# A nanobody against Deinococcus 7,8-dihydroneopterin aldolase

Alanines and leucines offer a binder nonpolar surface but few directional interactions, while charged groups and exposed backbone need partners to replace the water they lose. The site considered here, on 7,8-dihydroneopterin aldolase from Deinococcus, mixes these chemistries across helices and adjoining loops. All structures and effects below are model predictions, and none has been tested by experiment.

Target: MNSRVVLQGLEFFARHGVFAAETELGARFVVDAELHYPFADLNDDLSGAVNYAEAYALIAQLVTQERFDLIETLAARIARGLLAAHLPLQRVTVRVHKPAAPVAGIFRDIYAELTLDRETQSA

Starting nanobody: EVQLLESGGGLVQPGGSLRLSCAASGRTFEVPIIGWFRQAPGKGREFVATIRTFIGTTYYGDSVKGRFTISRDNSKNTAYLQMNSLRAEDTAVYYCAAGPVSGGGMTKPGDYQYWGQGTQVTVSS

Predicted complex (target, then binder):
Amino acid sequence: MNSRVVLQGLEFFARHGVFAAETELGARFVVDAELHYPFADLNDDLSGAVNYAEAYALIAQLVTQERFDLIETLAARIARGLLAAHLPLQRVTVRVHKPAAPVAGIFRDIYAELTLDRETQSA
Amino acid sequence: EVQLLESGGGLVQPGGSLRLSCAASGRTFEVPIIGWFRQAPGKGREFVATIRTFIGTTYYGDSVKGRFTISRDNSKNTAYLQMNSLRAEDTAVYYCAAGPVSGGGMTKPGDYQYWGQGTQVTVSS
């Protein structure tokens, strides 16, 4: 399975984190989502197909309308939600970036990454 | 994790109109497909209409095409079924249903994971 649609660099302002400054002032978060599903047999037909606008809406809802202490938790919620909402998805990879993470140091970025495969009969 | 609450049913004369509402709550972003089914006494659930909430495409059962319109208000997580030119055969309990994008059709009850309790529509003179 080698096909995917990628939503890359989705930017949000939100209040995830454990420090008071994070929850009071908020920060910029960036989300990437890789939606893995077969492209064969789509017949250029949106009916029943995975749609990136619906995926974006799910991500936006979770990032802006819910609050989590850990970006790992947010990444897991996004991944599980994407799989739940779009049954053709076979795998999702989610990255939640926190470039302004309150870490003393010089860095370009800090992110959590989660890849989930759809499991038959294990649910 | 998703709850659906129908409203707007009632008694109406033939030729009249009703608007049904389906308010969704919970993890509604996991169920982008909202539909309506109906069940008359002694019958199975019949597909009425469905909408794919974020892209707006709609599908209708043959018996209601041209008379019923499904719509949504995403800011309220609510879908509406406008029923015009009502007939005696439209009498039924109407159920709101919500489900994921399945890769297949949207017209069968098995395509939907969550269901409301139903609201009665009675068309009688």

Numbering runs sequentially along each chain and follows no antibody scheme. Each variant is built on, and compared with, the best design so far, called the reference. Edits always refer to the binder.

## CDR3 backbone pairing and the CDR2 arginine

The first edit is V101Y. Binder Val101, in CDR3, touches target Gly48 and His86, and its backbone hydrogen-bonds to that of Ala85 and Leu87. The variant's interface is likely worse than that of the reference, so valine stays. The model cannot place the tyrosine variant with confidence. A large ring may be hard to accommodate where the two backbones approach so closely.

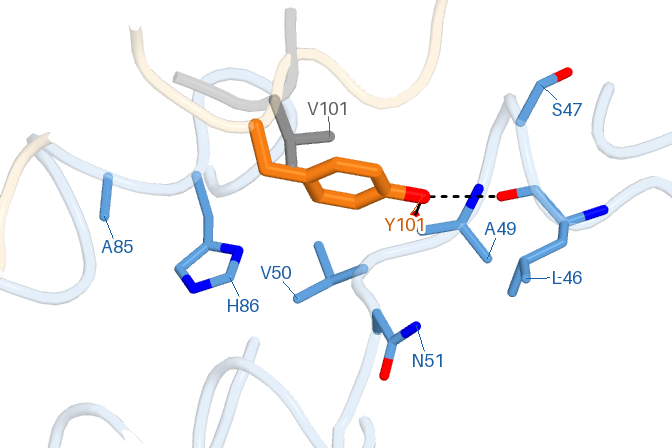
V101Y near target Ala85 and His86, with the old side chain in gray, the new one in orange and target residues in blue. Only one of the repeated predictions is pictured each time, with dashes for its possible hydrogen bonds; some don't hold up in repeat predictions, and the text doesn't count them.

R52I replaces a CDR2 arginine that forms a salt bridge with target Glu54 and hydrogen-bonds to the backbone of Leu46 and Ala49. Computationally, this binder compares very unfavorably with the reference and is dropped. No reliable binding geometry emerges. Isoleucine has neither the charge nor the hydrogen-bond donors of arginine, which probably explains the loss.

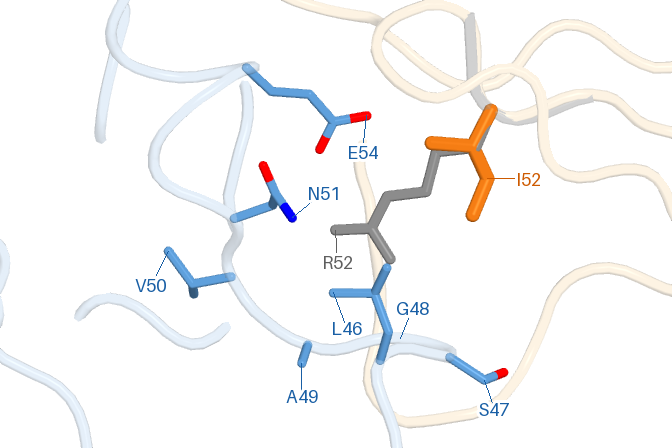
R52I laid onto the earlier design's pose, near target Leu46, Ala49 and Glu54.

## CDR1 and the target helices

E30D shortens a side chain that lies against target Gly81 and Ala84. The model expects binding to fall, and Glu30 remains. The variant's position on the target is uncertain. Since the charge is unchanged, the missing methylene may matter: aspartate offers less nonpolar surface and holds its carboxylate nearer the backbone.

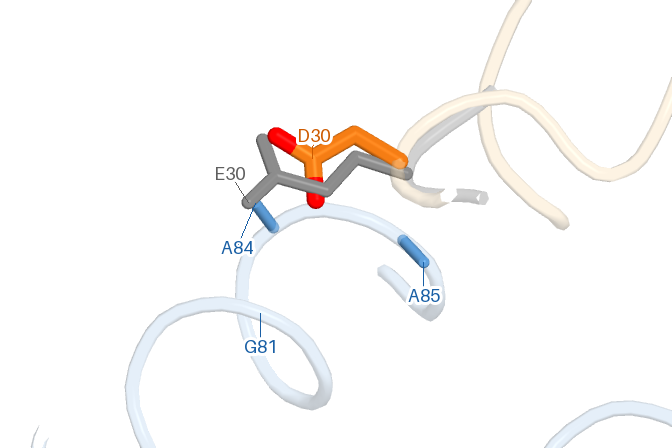
E30D near target Gly81, Ala84 and Ala85.

F29I exchanges the ring resting against target Leu58, Gln61 and Leu62 for a branched aliphatic group. The sequence is predicted to bind more tightly and becomes the reference. Ile29 touches the same residues, while in CDR2, Phe54 loses contact with target Glu54 and Ile55 with target Leu46. Isoleucine may fit the leucine patch more comfortably, although the contacts alone do not explain the gain.

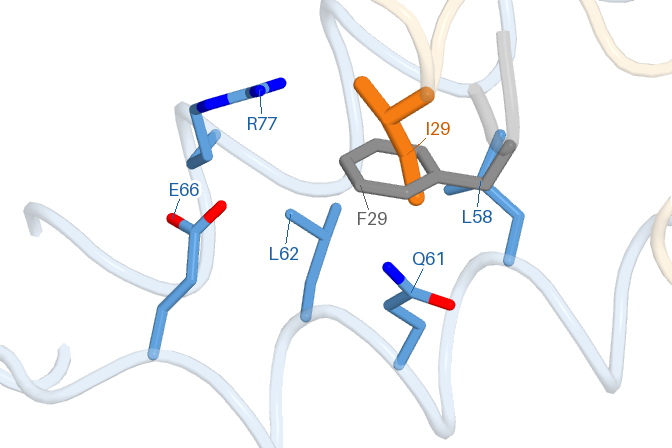
F29I beside target Leu58, Gln61 and Leu62.

Next comes I34M, at a residue with no persistent target contact. It hurts predicted binding and is not kept. Met34 also stays clear of the target, though binder Phe54 regains its contact with target Glu54. The cause is unclear and may be an indirect change in how the loops are supported.

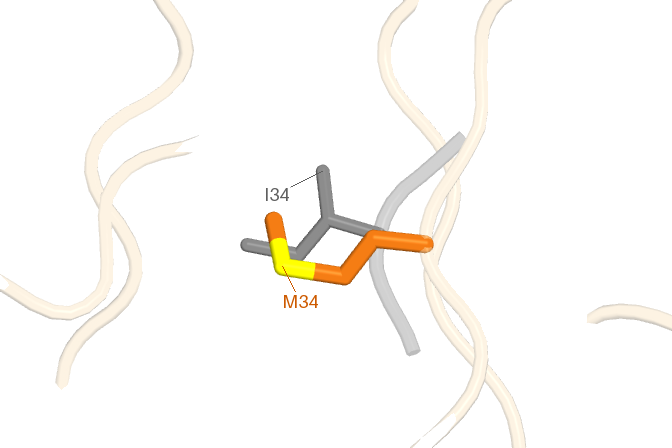
I34M, with no target residue close enough to be drawn.

P32K and G103M arrive together. Binder Pro32 touches target Ala85, and Gly103 in CDR3 now pairs its backbone with target Leu46 and Ala49. The resulting interface is likely far worse than the reference's, and both edits are discarded. The model finds no dependable placement. Losing proline's rigidity or crowding the glycine's backbone contacts could each be responsible, and this variant cannot separate them.

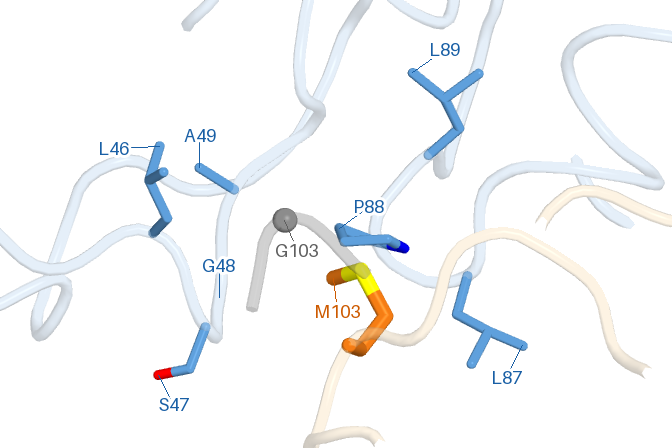
G103M laid onto the earlier design's pose, near target Leu46, Gly48 and Ala49.

P32Y changes only the proline that meets target Ala85. In the computation, this binder fares much worse than the reference, so Pro32 stays. Its binding mode is unresolved. Tyrosine and the earlier lysine are both larger than proline and lack its backbone constraint, suggesting that this spot suits a compact residue that shapes the loop.

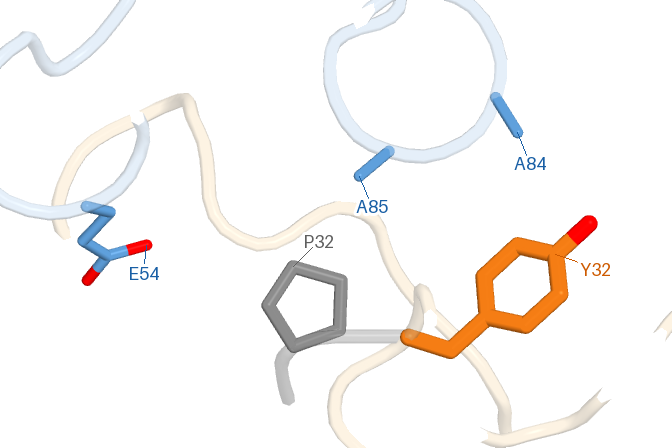
P32Y near target Ala84 and Ala85.

## CDR3 and CDR2 across the loops and helices

S102N is paired with Q113K, both in CDR3. Binder Ser102 hydrogen-bonds to the backbone of target Ser47 and touches Pro88, whereas Gln113 has no regular contact. The model expects binding to rise, and both edits are carried forward. Asn102 preserves the serine's interactions and also nestles against target Ser47, while Lys113 remains off the interface. The amide's extra surface is a plausible cause, but neither edit can be credited alone.

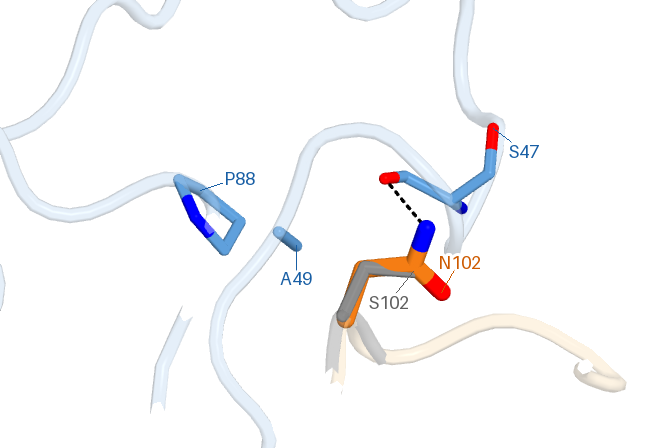
S102N beside target Ser47, Ala49 and Pro88.

R52N returns to the binder arginine, which in this reference lies along target Glu54 and forms a salt bridge with it. The sequence is predicted to bind far more loosely and is set aside. No trustworthy complex is obtained. Asparagine can donate hydrogen bonds but, like isoleucine, is shorter and neutral, so reach and positive charge appear to matter more than polarity alone.

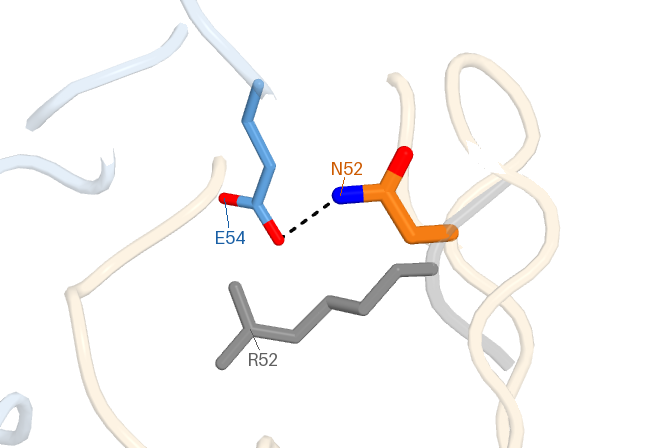
R52N near target Glu54.

P100F and N102Y bring aromatic rings into CDR3. Binder Pro100 sits against target Ala85 and Leu87, and Asn102 touches Ser47 and Pro88 while hydrogen-bonding to the Ser47 backbone. The pair badly hurts predicted binding, and neither is retained. The model does not settle on an arrangement. Either ring might obstruct the close approach of this loop.

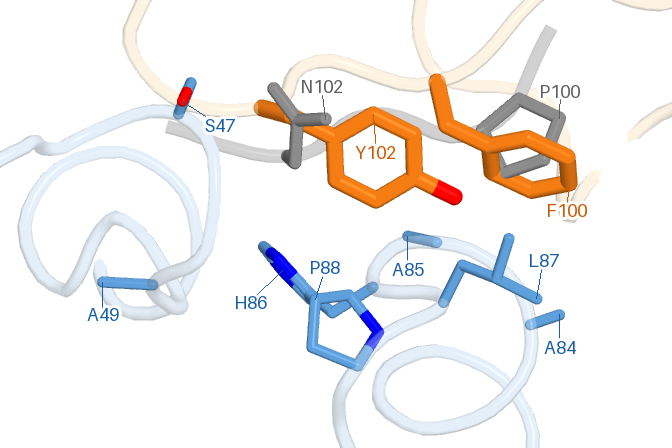
P100F and N102Y near target Ser47, Ala85, Leu87 and Pro88.

F54N removes the CDR2 ring that covers target Ala57 and Gln61. The interface is likely much worse than that of the reference, which keeps Phe54. The variant cannot be positioned reliably. A small polar amide is probably a poor substitute for a broad nonpolar face over this helix.

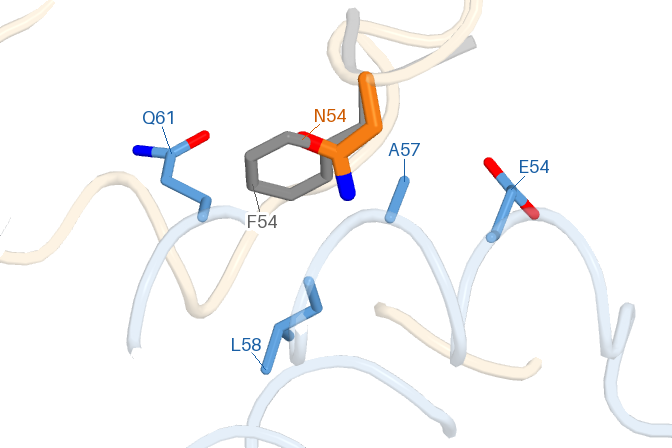
F54N laid onto the earlier design's pose, near target Ala57, Leu58 and Gln61.

I55M accompanies P100L. Binder Ile55 now touches target Ala53 and Glu54, and Pro100 touches Ala85 and Leu87. Computationally, the variant binds far less favorably than the reference and goes no further. Met55 keeps its partners, Leu100 adds target Ala84 and His86, and binder Val101 gains His86. In CDR1, however, Ile29 loses target Leu58 and Leu62, and Glu30 loses Ala84. The local gains may come at the expense of CDR1's seating, though the edits' shares are unknown.

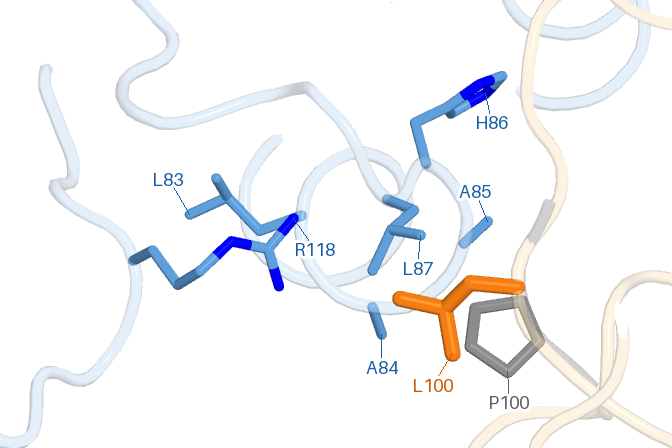
P100L beside target Ala84, Ala85, His86 and Leu87.

P100Y alters only the proline lying against target Ala85 and Leu87. The model expects binding to fall sharply, and the reference stands. The variant has no well-defined placement. This result ties a large loss to position 100 alone, and it agrees with the phenylalanine and leucine variants in suggesting a need for proline's small size or fixed backbone.

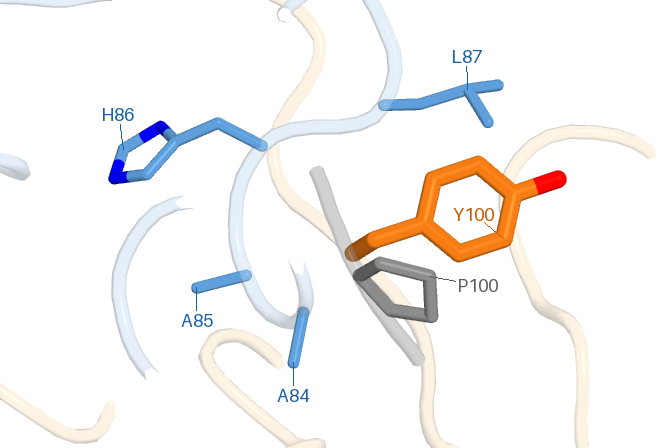
P100Y near target Ala85, His86 and Leu87.

## The leucine patch, the CDR2 edge and the CDR3 glycines

I29F restores the original ring where binder Ile29 currently touches target Leu58 and Leu62. The sequence is predicted to bind more loosely, so isoleucine is kept. Phe29 now meets target Gly81 instead of the leucines. Phenylalanine did reach them in the starting design, so it is not simply excluded, but both comparisons suggest that isoleucine is the better fit.

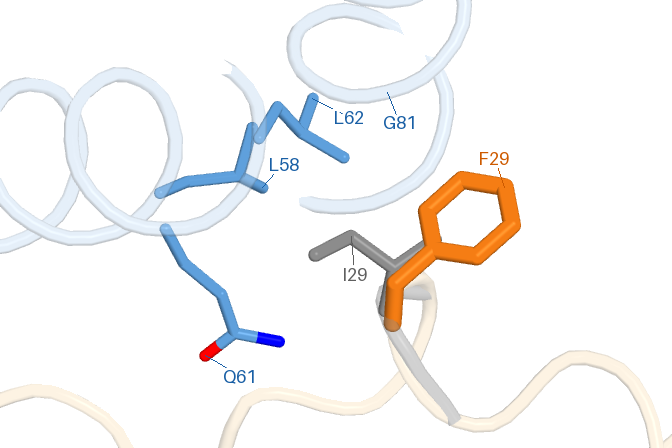
I29F near target Leu58, Leu62 and Gly81.

Consider I55L, which swaps the residue against target Ala53 and Glu54 for its isomer. It weakens predicted binding and is not adopted. Leu55 touches the same residues, but binder Gly104 loses its backbone hydrogen bond to target Leu46. With size and hydrophobicity nearly unchanged, the branching of isoleucine may help set how the binder sits.

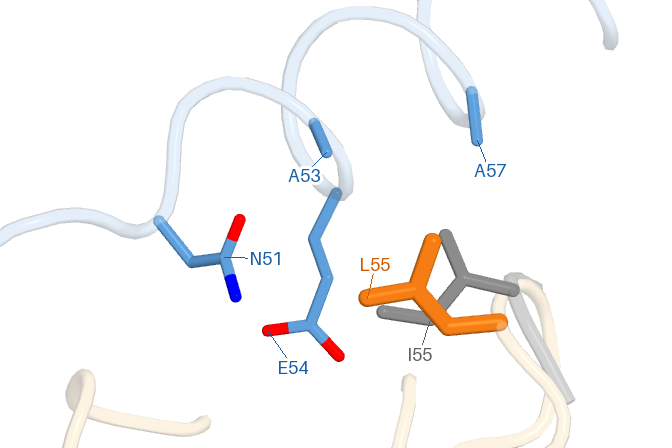
I55L beside target Ala53 and Glu54.

I55K is combined with G104S. Binder Ile55 contacts target Ala53 and Glu54, and Gly104 makes the backbone bond to Leu46. The interface is likely far poorer than the reference's, and both edits are dropped. The binder shifts, and neither new residue holds a lasting contact, even with the target's acidic Glu54 available to lysine. Binder Phe54 trades target Gln61 for Glu54, and Asn102 lets go of target Ser47 entirely. Losing either isoleucine's shape or glycine's backbone freedom could start this rearrangement.

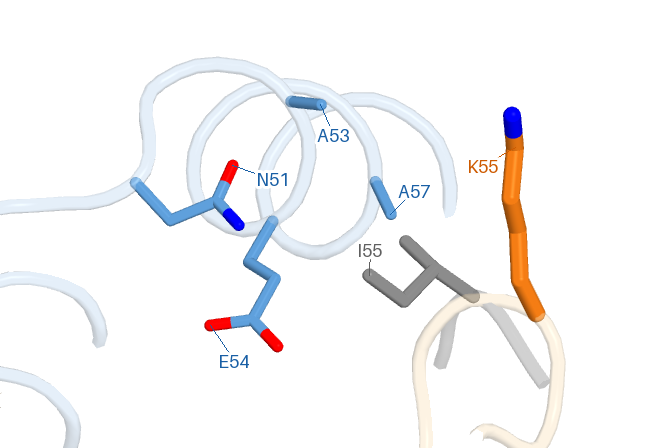
I55K near target Ala53, Glu54 and Ala57.

G105I adds a branched side chain at a CDR3 position with no consistent target contact. Computationally, this binder compares favorably with the reference and replaces it. Ile105 makes no consistent contact either, so the contacts do not explain the improvement. It may restrict the loop to shapes that suit binding.

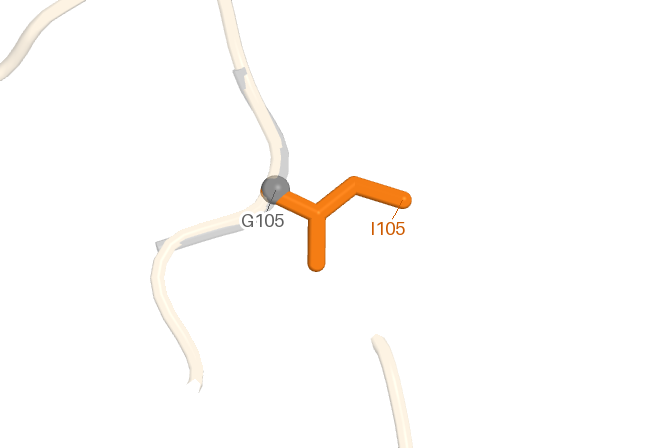
G105I, with no target residue near enough to appear.

## The whole interface

The best design overall carries F29I, S102N, Q113K and G105I. It is predicted to bind far better than the starting nanobody, and its interface is modelled with confidence.

Final nanobody: EVQLLESGGGLVQPGGSLRLSCAASGRTIEVPIIGWFRQAPGKGREFVATIRTFIGTTYYGDSVKGRFTISRDNSKNTAYLQMNSLRAEDTAVYYCAAGPVNGGIMTKPGDYKYWGQGTQVTVSS

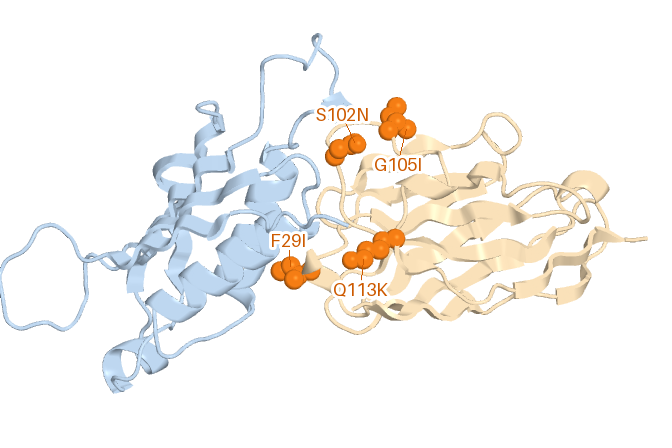
The final complex, with the target in pale blue, the binder in pale orange and side chains that differ from the start as orange spheres.

Along the target's helices, the predictions favor closely fitted nonpolar contacts. Binder Ile29 covers target Leu58, Gln61 and Leu62, the ring of Phe54 covers Ala57, Leu58 and Gln61, and the β-branched Ile55 meets Ala53 and Glu54. Target Glu54 appears to need a long, positive partner, supplied by binder Arg52. Binder Glu30 is preferred to aspartate beside target Ala84, and compact prolines at binder positions 32 and 100 suit target Ala85, with Pro100 also touching Leu87.

At the target's loops and helix ends, the predictions favor backbone pairing through modest side chains. Binder Val101 bonds to target Ala85 and Leu87, Asn102 to Ser47, Gly103 to Leu46 and Ala49, and Gly104 to Leu46. Support for Asn102, Lys113 and the two glycines comes from paired edits and is less certain. Away from direct contact, isoleucine is favored at binder positions 34 and 105.

The predictions argue against bulky rings at binder positions 32, 100 and 101, a neutral residue at 52, a small polar one at 54, and any gain in local contact that pulls another loop off the target.